Target, an AcrR-family DNA-binding transcriptional regulator from Nocardiaceae: MTASARDRLIAGAIELLRTKGVAGTSVADLVAASGTARRSIYLNFPDGREELLEASSRAAGAVMSAQLRSALDVDDSAEALTEFVRVWADALEGSDYRAGCPIVAVALGGDQVPAGPSIAAEVFADWTGAIADRLVRGGVDEDTAASLATMIVASIEGATVMSIAQRSTEPLDRVTWHLRELVALHG

Starting design, a 63-residue minibinder: MSIRDILSEYDLTEEEIDIFERAIEEVKDIKDYEDEARSFIKYAKKNGLKKFSFDALIKAIFS

This is the structural model for those sequences.
Amino acid sequence: MTASARDRLIAGAIELLRTKGVAGTSVADLVAASGTARRSIYLNFPDGREELLEASSRAAGAVMSAQLRSALDVDDSAEALTEFVRVWADALEGSDYRAGCPIVAVALGGDQVPAGPSIAAEVFADWTGAIADRLVRGGVDEDTAASLATMIVASIEGATVMSIAQRSTEPLDRVTWHLRELVALHG
Amino acid sequence: MSIRDILSEYDLTEEEIDIFERAIEEVKDIKDYEDEARSFIKYAKKNGLKKFSFDALIKAIFS
């Protein structure tokens, strides 16, 4: 199966968002990362770079949501959390600690990606919702599950930032240790 | 550049690359990216490809 120019643009944009943030997504950067021509951006995304980044962040969020749900499909809640964190740890190690969360990147993109905060909010809500639903199935009451899901996502995102800065998964390991105890306490 | 050429850059065996290629074919007609990724992951795991990176998954879906 040969990727369309649109798909190559999305893949390239996701890579740049993760490794270089919104600042690293100039039209020239997007052309280079995707192996497409400049006009391909405007042919596939009439509103240009901004529209491409919006589509790319939604696509990345969808793929991450699928990985999250796959990781949560484990009977033991503490092990499900460990599998979820491993997704993040593998991404960090595989990118030599250069690849962060593309959702955080667009949330913080400011005027360069005006829809970024609302897209990030939707994706974070999907993630916390999936985690909360999993916790409820495991016996946690709805209010506790919702607040715990928020803490889990926030802790992992924060630990990811720290891991990039430290070039080590130690922050993720430490957060996971405490999150596993907390999940076991409530489940 | 074929998906096999792309996948050769990852730490995957020939059998794992074969499973990856089949999974791509199984989901090629799924329009929604989340549903496509979920179906890909489910198929791949059922056929013995237990773990793969976010980068590899993006390459598979958008290749």

The site was largely helical, with nonpolar target residues (I10, A11, I14, A59, A62, V63, M64, A66) alongside polar ones (R18, Q67, R69, S70). The binder engaged it through helices 3 and 4. All structures and binding changes described here came from computational prediction, not measurement. Each variant was built from and compared with the best design so far, called the incumbent, and all mutations were in the binder.

## Variant 1: F52I

F52I improved predicted target engagement over the starting design and became the incumbent. In a binder loop, F52 had only grazed target Q67, whereas I52 formed a backbone hydrogen bond to it. The new side chain may have helped by positioning the main chain.

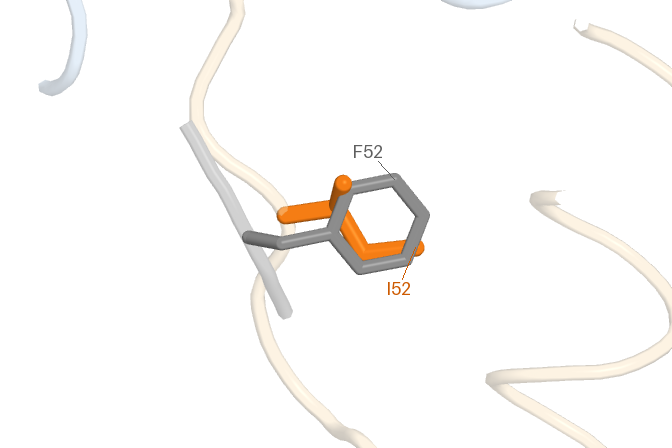
F52I, with the old side chain gray and the new one orange; target residues, blue in close-ups, are too distant to appear. Here and below, any dashes link polar atoms that lie close in one sampled model; only those that persist from model to model count as bonds in the text.

## Variant 2: I41V/D55Y/L57I

Against the target, I41V/D55Y/L57I was predicted to perform far worse than the incumbent. Binder I41 had rested against target A66 and Q67, L57 against V63 and Q67, and D55 had formed a salt bridge with R18. The variant could not be placed reliably, and no single mutation could be blamed.

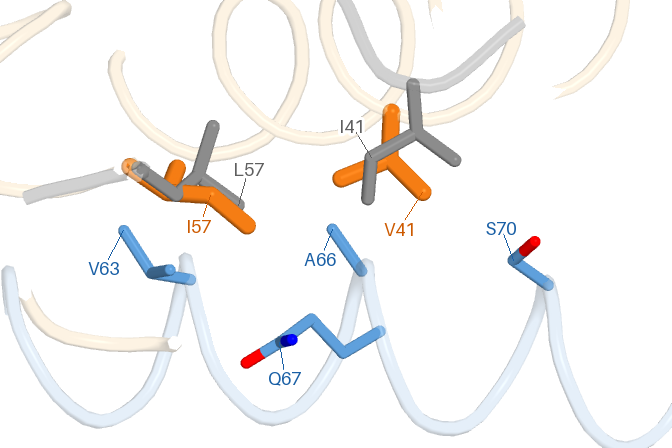
I41V and L57I with target V63, A66, Q67 and S70.

## Variant 3: R38L

The predicted affinity of R38L sank far below the incumbent's. R38, on binder helix 3, had lain against target A66. Leucine shortened the side chain and removed its charge, but with no dependable complex, the contacts did not explain the loss.

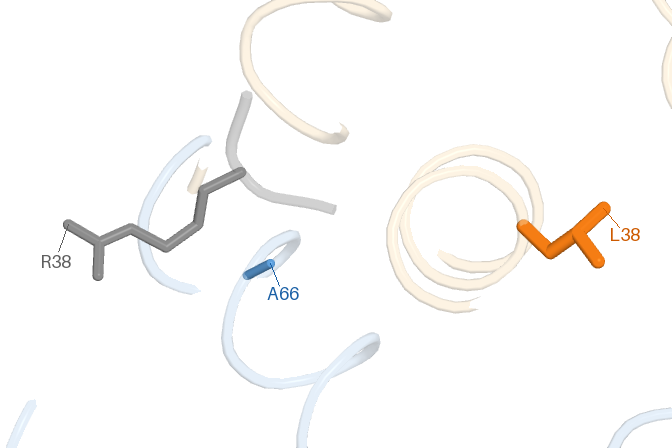
R38L, overlaid on the earlier design's pose, with target A66.

## Variant 4: Y33I/K45T/F54D

Y33I/K45T/F54D sharply reduced modelled engagement and left the binding mode uncertain. Binder Y33 and K45 had hydrogen-bonded to target R6 and S70, respectively, while F54 had nestled among target I14, R18, V63 and M64. A carboxylate in that mostly nonpolar patch was plausibly costly, though its effect was not isolated.

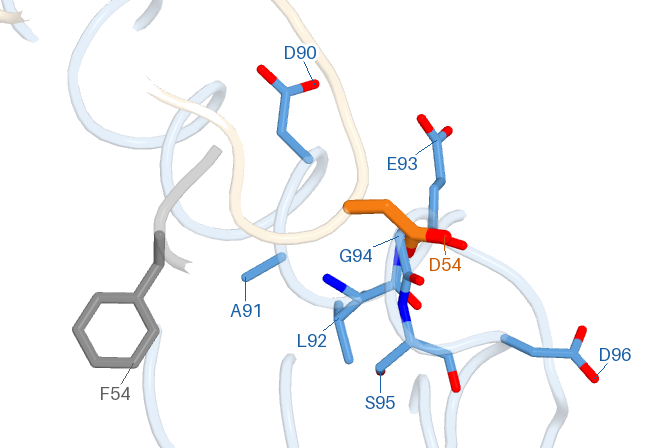
F54D, overlaid on the earlier design's pose, with target residues D90 through D96.

## Variant 5: I41Y/F62L

I41Y/F62L performed far worse than the incumbent in the prediction, which gave no trustworthy complex. Binder I41 had contacted target A66 and Q67, and F62, on helix 4, had covered target D7, I10 and A59. Crowding by tyrosine, loss of the broad phenyl surface, or both could have been responsible.

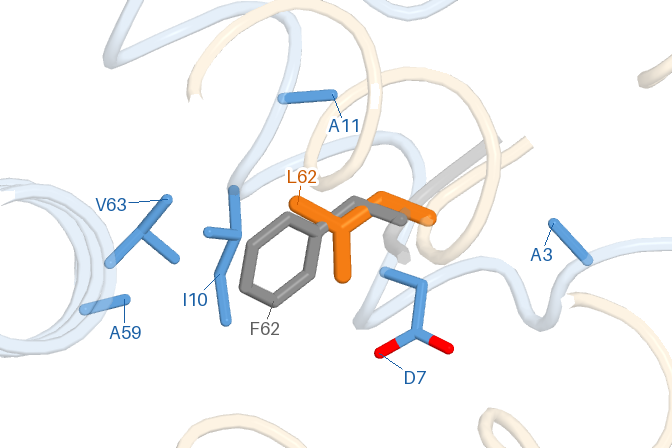
F62L, overlaid on the earlier design's pose, with target residues including D7, I10, A11 and A59.

## Variant 6: F54L/K59R/F62Y

The computed affinity of F54L/K59R/F62Y fell far below the incumbent's. Binder K59 had made no consistent target contact, but F54 and F62 had covered the patches around target I14 and I10. Shrinking one and adding a hydroxyl to the other may have spoiled the fit, although no reliable structure emerged to show it.

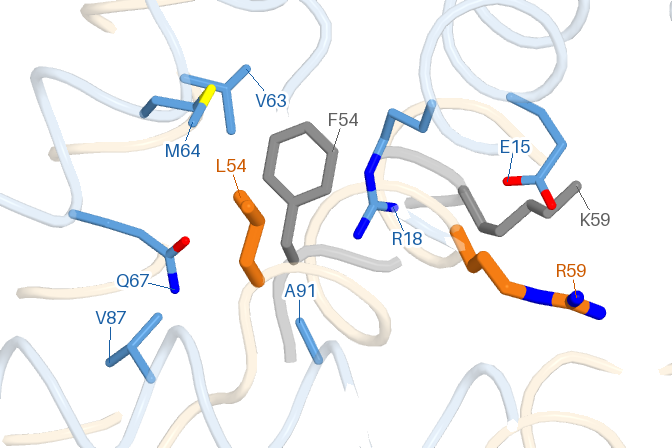
F54L and K59R with target residues including E15, R18, V63 and M64.

## Variant 7: E34G/D55I

E34G/D55I greatly reduced predicted engagement. Binder E34 and D55 had formed salt bridges with target R69 and R18, and their replacements only brushed the surface. Binder R38 also lost its contact with target A66, while Y33 gained a hydrogen bond to target D7. Lost packing and charge pairing, or glycine's tendency to loosen helices, could account for the decline.

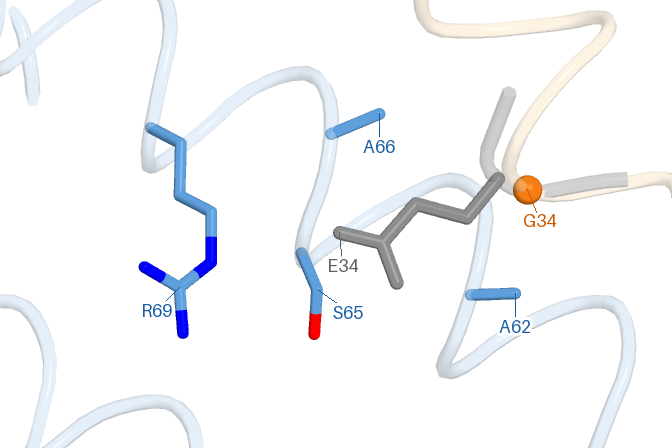
E34G with target A62, S65, A66 and R69.

## Variant 8: A37I

Against the target, A37I was modelled as far worse than the incumbent, with no well-defined binding mode. A37, on binder helix 3, had sat directly against target V63. The helices probably approached too closely there to admit a larger, branched side chain.

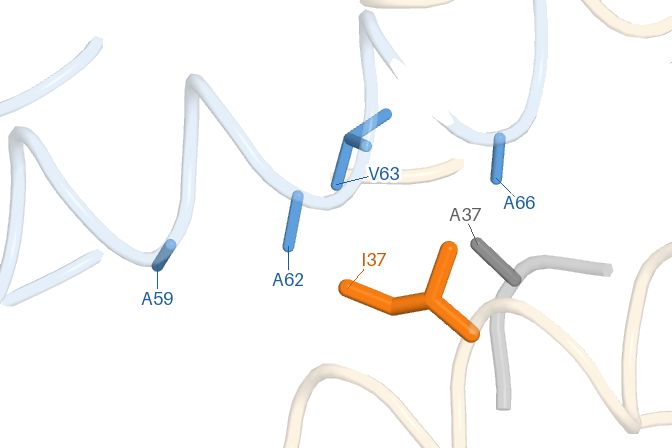
A37I with target A59, A62, V63 and A66.

## Variant 9: E36K/S63V

The expected affinity of E36K/S63V stayed level with that of the incumbent, which was retained. Binder position 36 made no lasting target contact with either charge. At the binder's C-terminus, serine had grazed target A3, and valine grazed M1, A3 and A11. Binder Y33 gained a hydrogen bond to target D7, while R38 lost its packing against target A66.

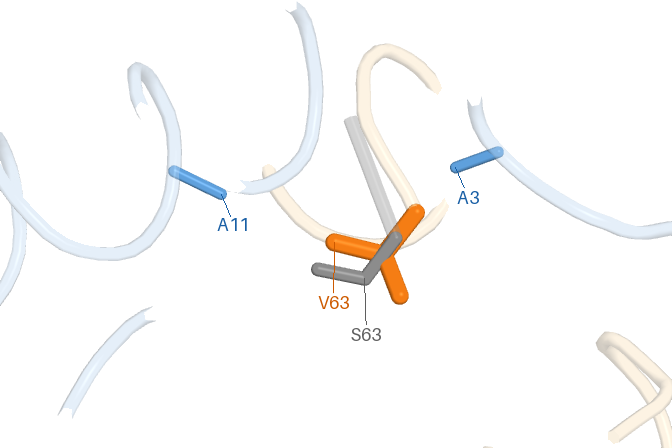
Binder S63V with target A3 and A11.

## Variant 10: K28L/I41M

K28L/I41M strongly reduced computed engagement, and the binder's placement became uncertain. K28, on binder helix 2, had scarcely reached target M1, whereas I41 had fitted against target A66 and Q67. The longer, more flexible methionine was therefore the likelier cause, though it was not tested alone.

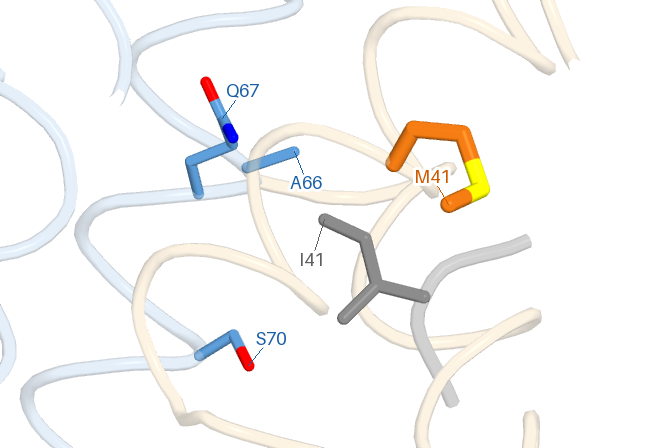
I41M, overlaid on the earlier design's pose, with target A66, Q67 and S70.

## Variant 11: Y33P/F54D/I61V

Y33P/F54D/I61V was predicted to perform far worse than the incumbent and yielded no reliable complex. Binder Y33 had contacted target R6 and A59, while I61 had only skimmed target D7 and V63. Aspartate again replaced the well-packed F54, and proline may have disturbed helix 3, but these effects could not be separated.

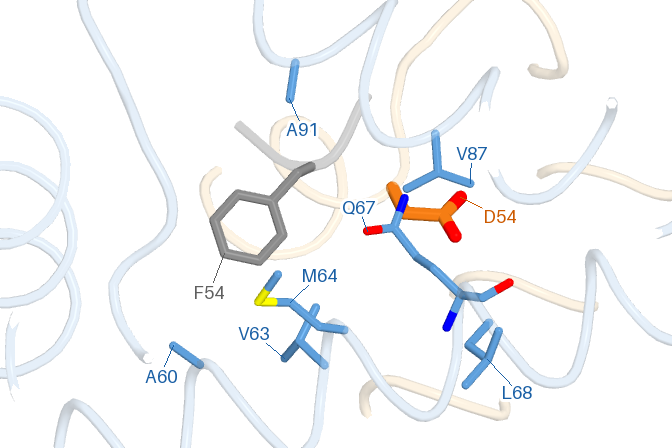
F54D, overlaid on the earlier design's pose, with target residues including A60, V63, M64 and Q67.

## Variant 12: Y33L/E36K

The predicted affinity of Y33L/E36K rose above the incumbent's, and both mutations were carried forward. Leucine gave up tyrosine's hydrogen bond to target R6 but extended its packing from target A59 to A62 and V63. Binder I58 also gained contact with target I14, while K36 stayed out of the interface. A better nonpolar match at position 33 was a plausible explanation, although Y33L was not tested alone.

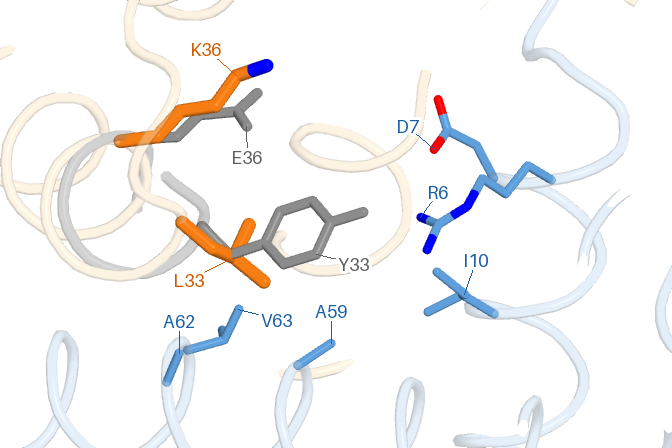
Y33L and E36K with target R6, D7, I10, A59, A62 and V63.

## Variant 13: D5E

D5E left modelled engagement comparable to the incumbent's and was not adopted. The mutation preserved the charge on binder helix 1, and neither side chain made sustained contact with the target.

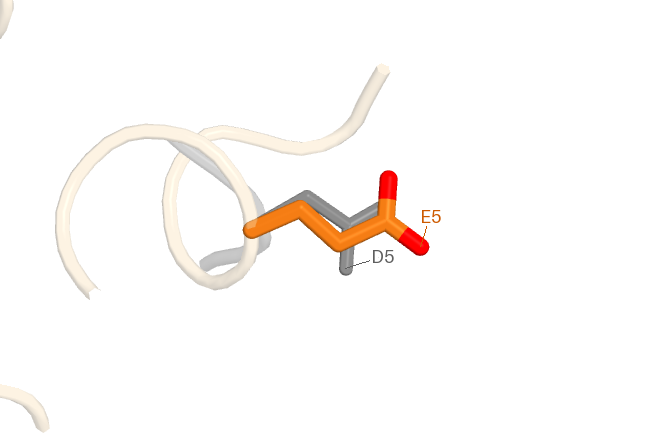
D5E, with no target residue near enough to be drawn.

## Variant 14: E34W/K45Q

Against the target, E34W/K45Q was computed to perform far worse than the incumbent. Tryptophan kept binder E34's contacts with target A62, S65 and A66, but merely lay against R69 where glutamate had formed a salt bridge. Binder position 45 grazed target S70 before and after, so the lost charge pair or the added bulk seemed the likelier cause.

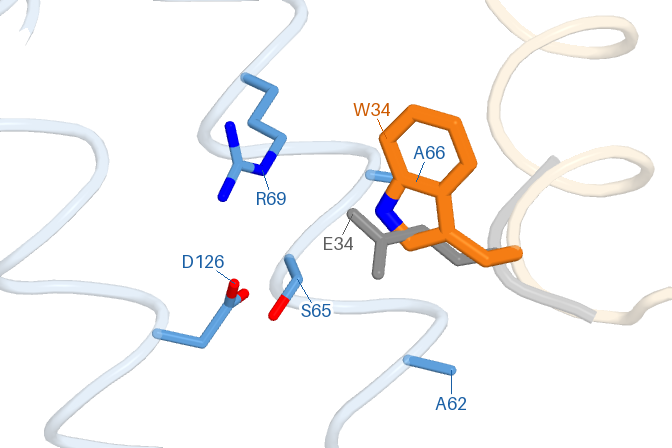
E34W with target A62, S65, A66, R69 and D126.

## Variant 15: R38L/L49V/S63V

The expected affinity of R38L/L49V/S63V rose, making it the new incumbent. Binder R38 had contacted target A66 and the like-charged R69, whereas L38 lay against A66 and S70. The binder's new V63 settled onto target A3, and loop position 49 remained outside the interface.

Relief of charge repulsion may have contributed, but R38L alone had been strongly unfavorable in variant 3, and S63V had brought no gain alongside E36K in variant 9. The benefit apparently depended on the combination or on the Y33L/E36K background.

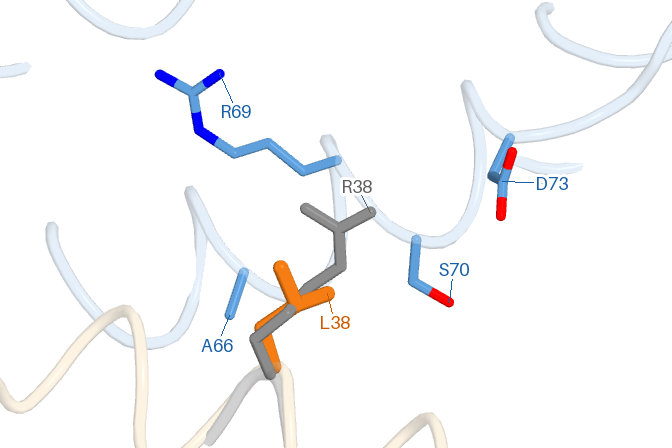
R38L with target A66, R69, S70 and D73.

## Variant 16: E34K

E34K reduced predicted engagement relative to the incumbent. The charge reversal traded a salt bridge with target R69 for one with target D126, put a positive charge beside R69 and lost contact with target A66. Pairing with R69 appeared to be the more useful arrangement.

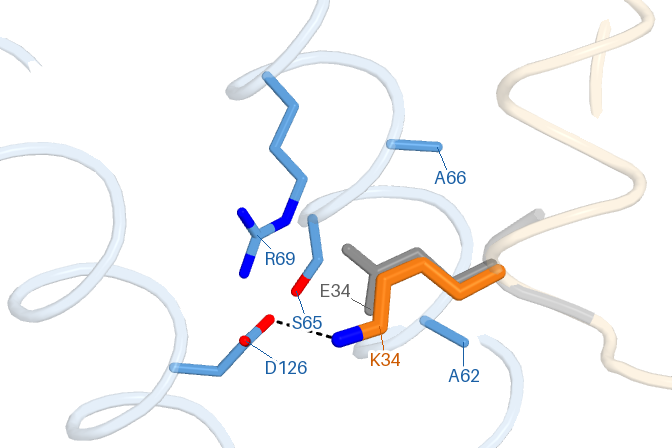
E34K with target A62, S65, A66, R69 and D126.

## Variant 17: F20L

F20L was predicted to perform on par with the incumbent and was not kept. Neither residue at this position on binder helix 2 consistently reached the target.

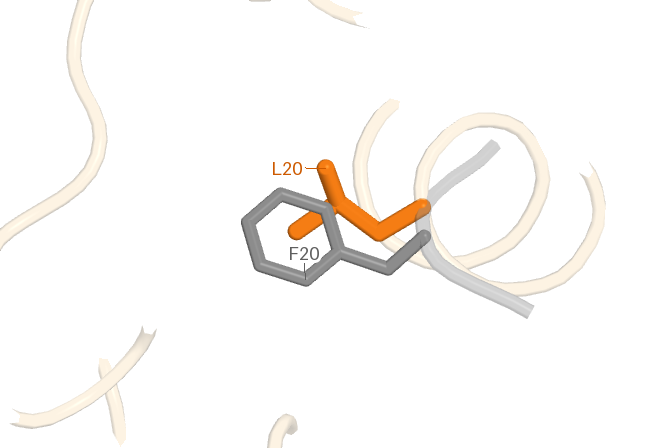
F20L, with no target residue near enough to be drawn.

## Variant 18: I3L/D55S

The computed affinity of I3L/D55S stayed level, leaving the incumbent in place. Position 3, on binder helix 1, lay outside the interface in both forms. Serine replaced binder D55's salt bridge to target R18 with a hydrogen bond, suggesting that a neutral polar partner could suffice.

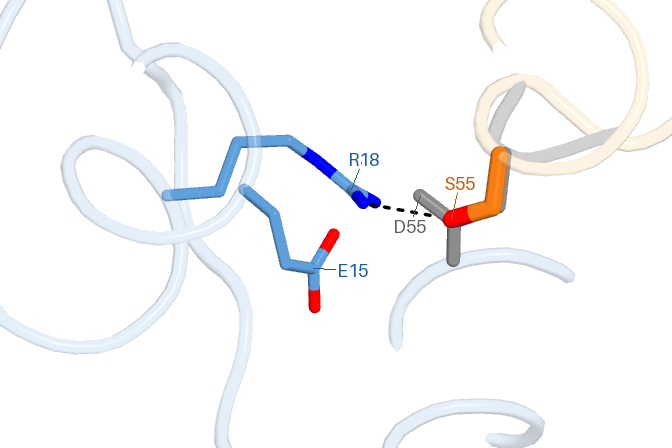
D55S with target E15 and R18.

## Final design and target preferences

The best design, F52I/Y33L/E36K/R38L/L49V/S63V, had a confidently modelled interface and was predicted to bind far better than the start.

Final sequence: MSIRDILSEYDLTEEEIDIFERAIEEVKDIKDLEDKALSFIKYAKKNGVKKISFDALIKAIFV

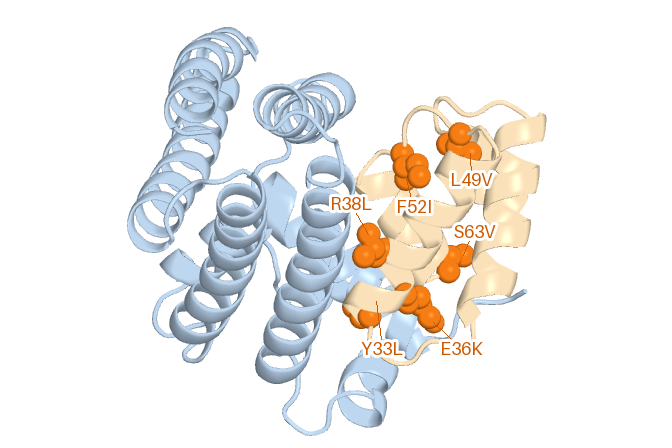
The final complex, with the target pale blue, the binder pale orange and side chains that differ from the start as orange spheres.

The predictions favored a closely fitted nonpolar face on the binder. On helix 3, this meant leucine at 33 against target A59 and A62, a small alanine at 37 against target V63, and isoleucine at 41 against target A66 and Q67. On helix 4, F54, L57, I58 and F62 covered the surface around target I10, A11, I14, V63 and M64. Every variant altering binder I41, F54, L57 or F62 fared far worse, though always with other mutations present.

Around that face, the predictions favored glutamate at 34 opposite target R69, aspartate or serine at 55 opposite target R18, and isoleucine at 52 with its backbone bonded to target Q67. Binder K51 also paired with target D90 but was never varied, and binder L38 and V63 were favored only in combination. The predictions argued against added bulk at 37, charge reversal at 34 and, less directly, removing the charge at 34 or introducing one at 54.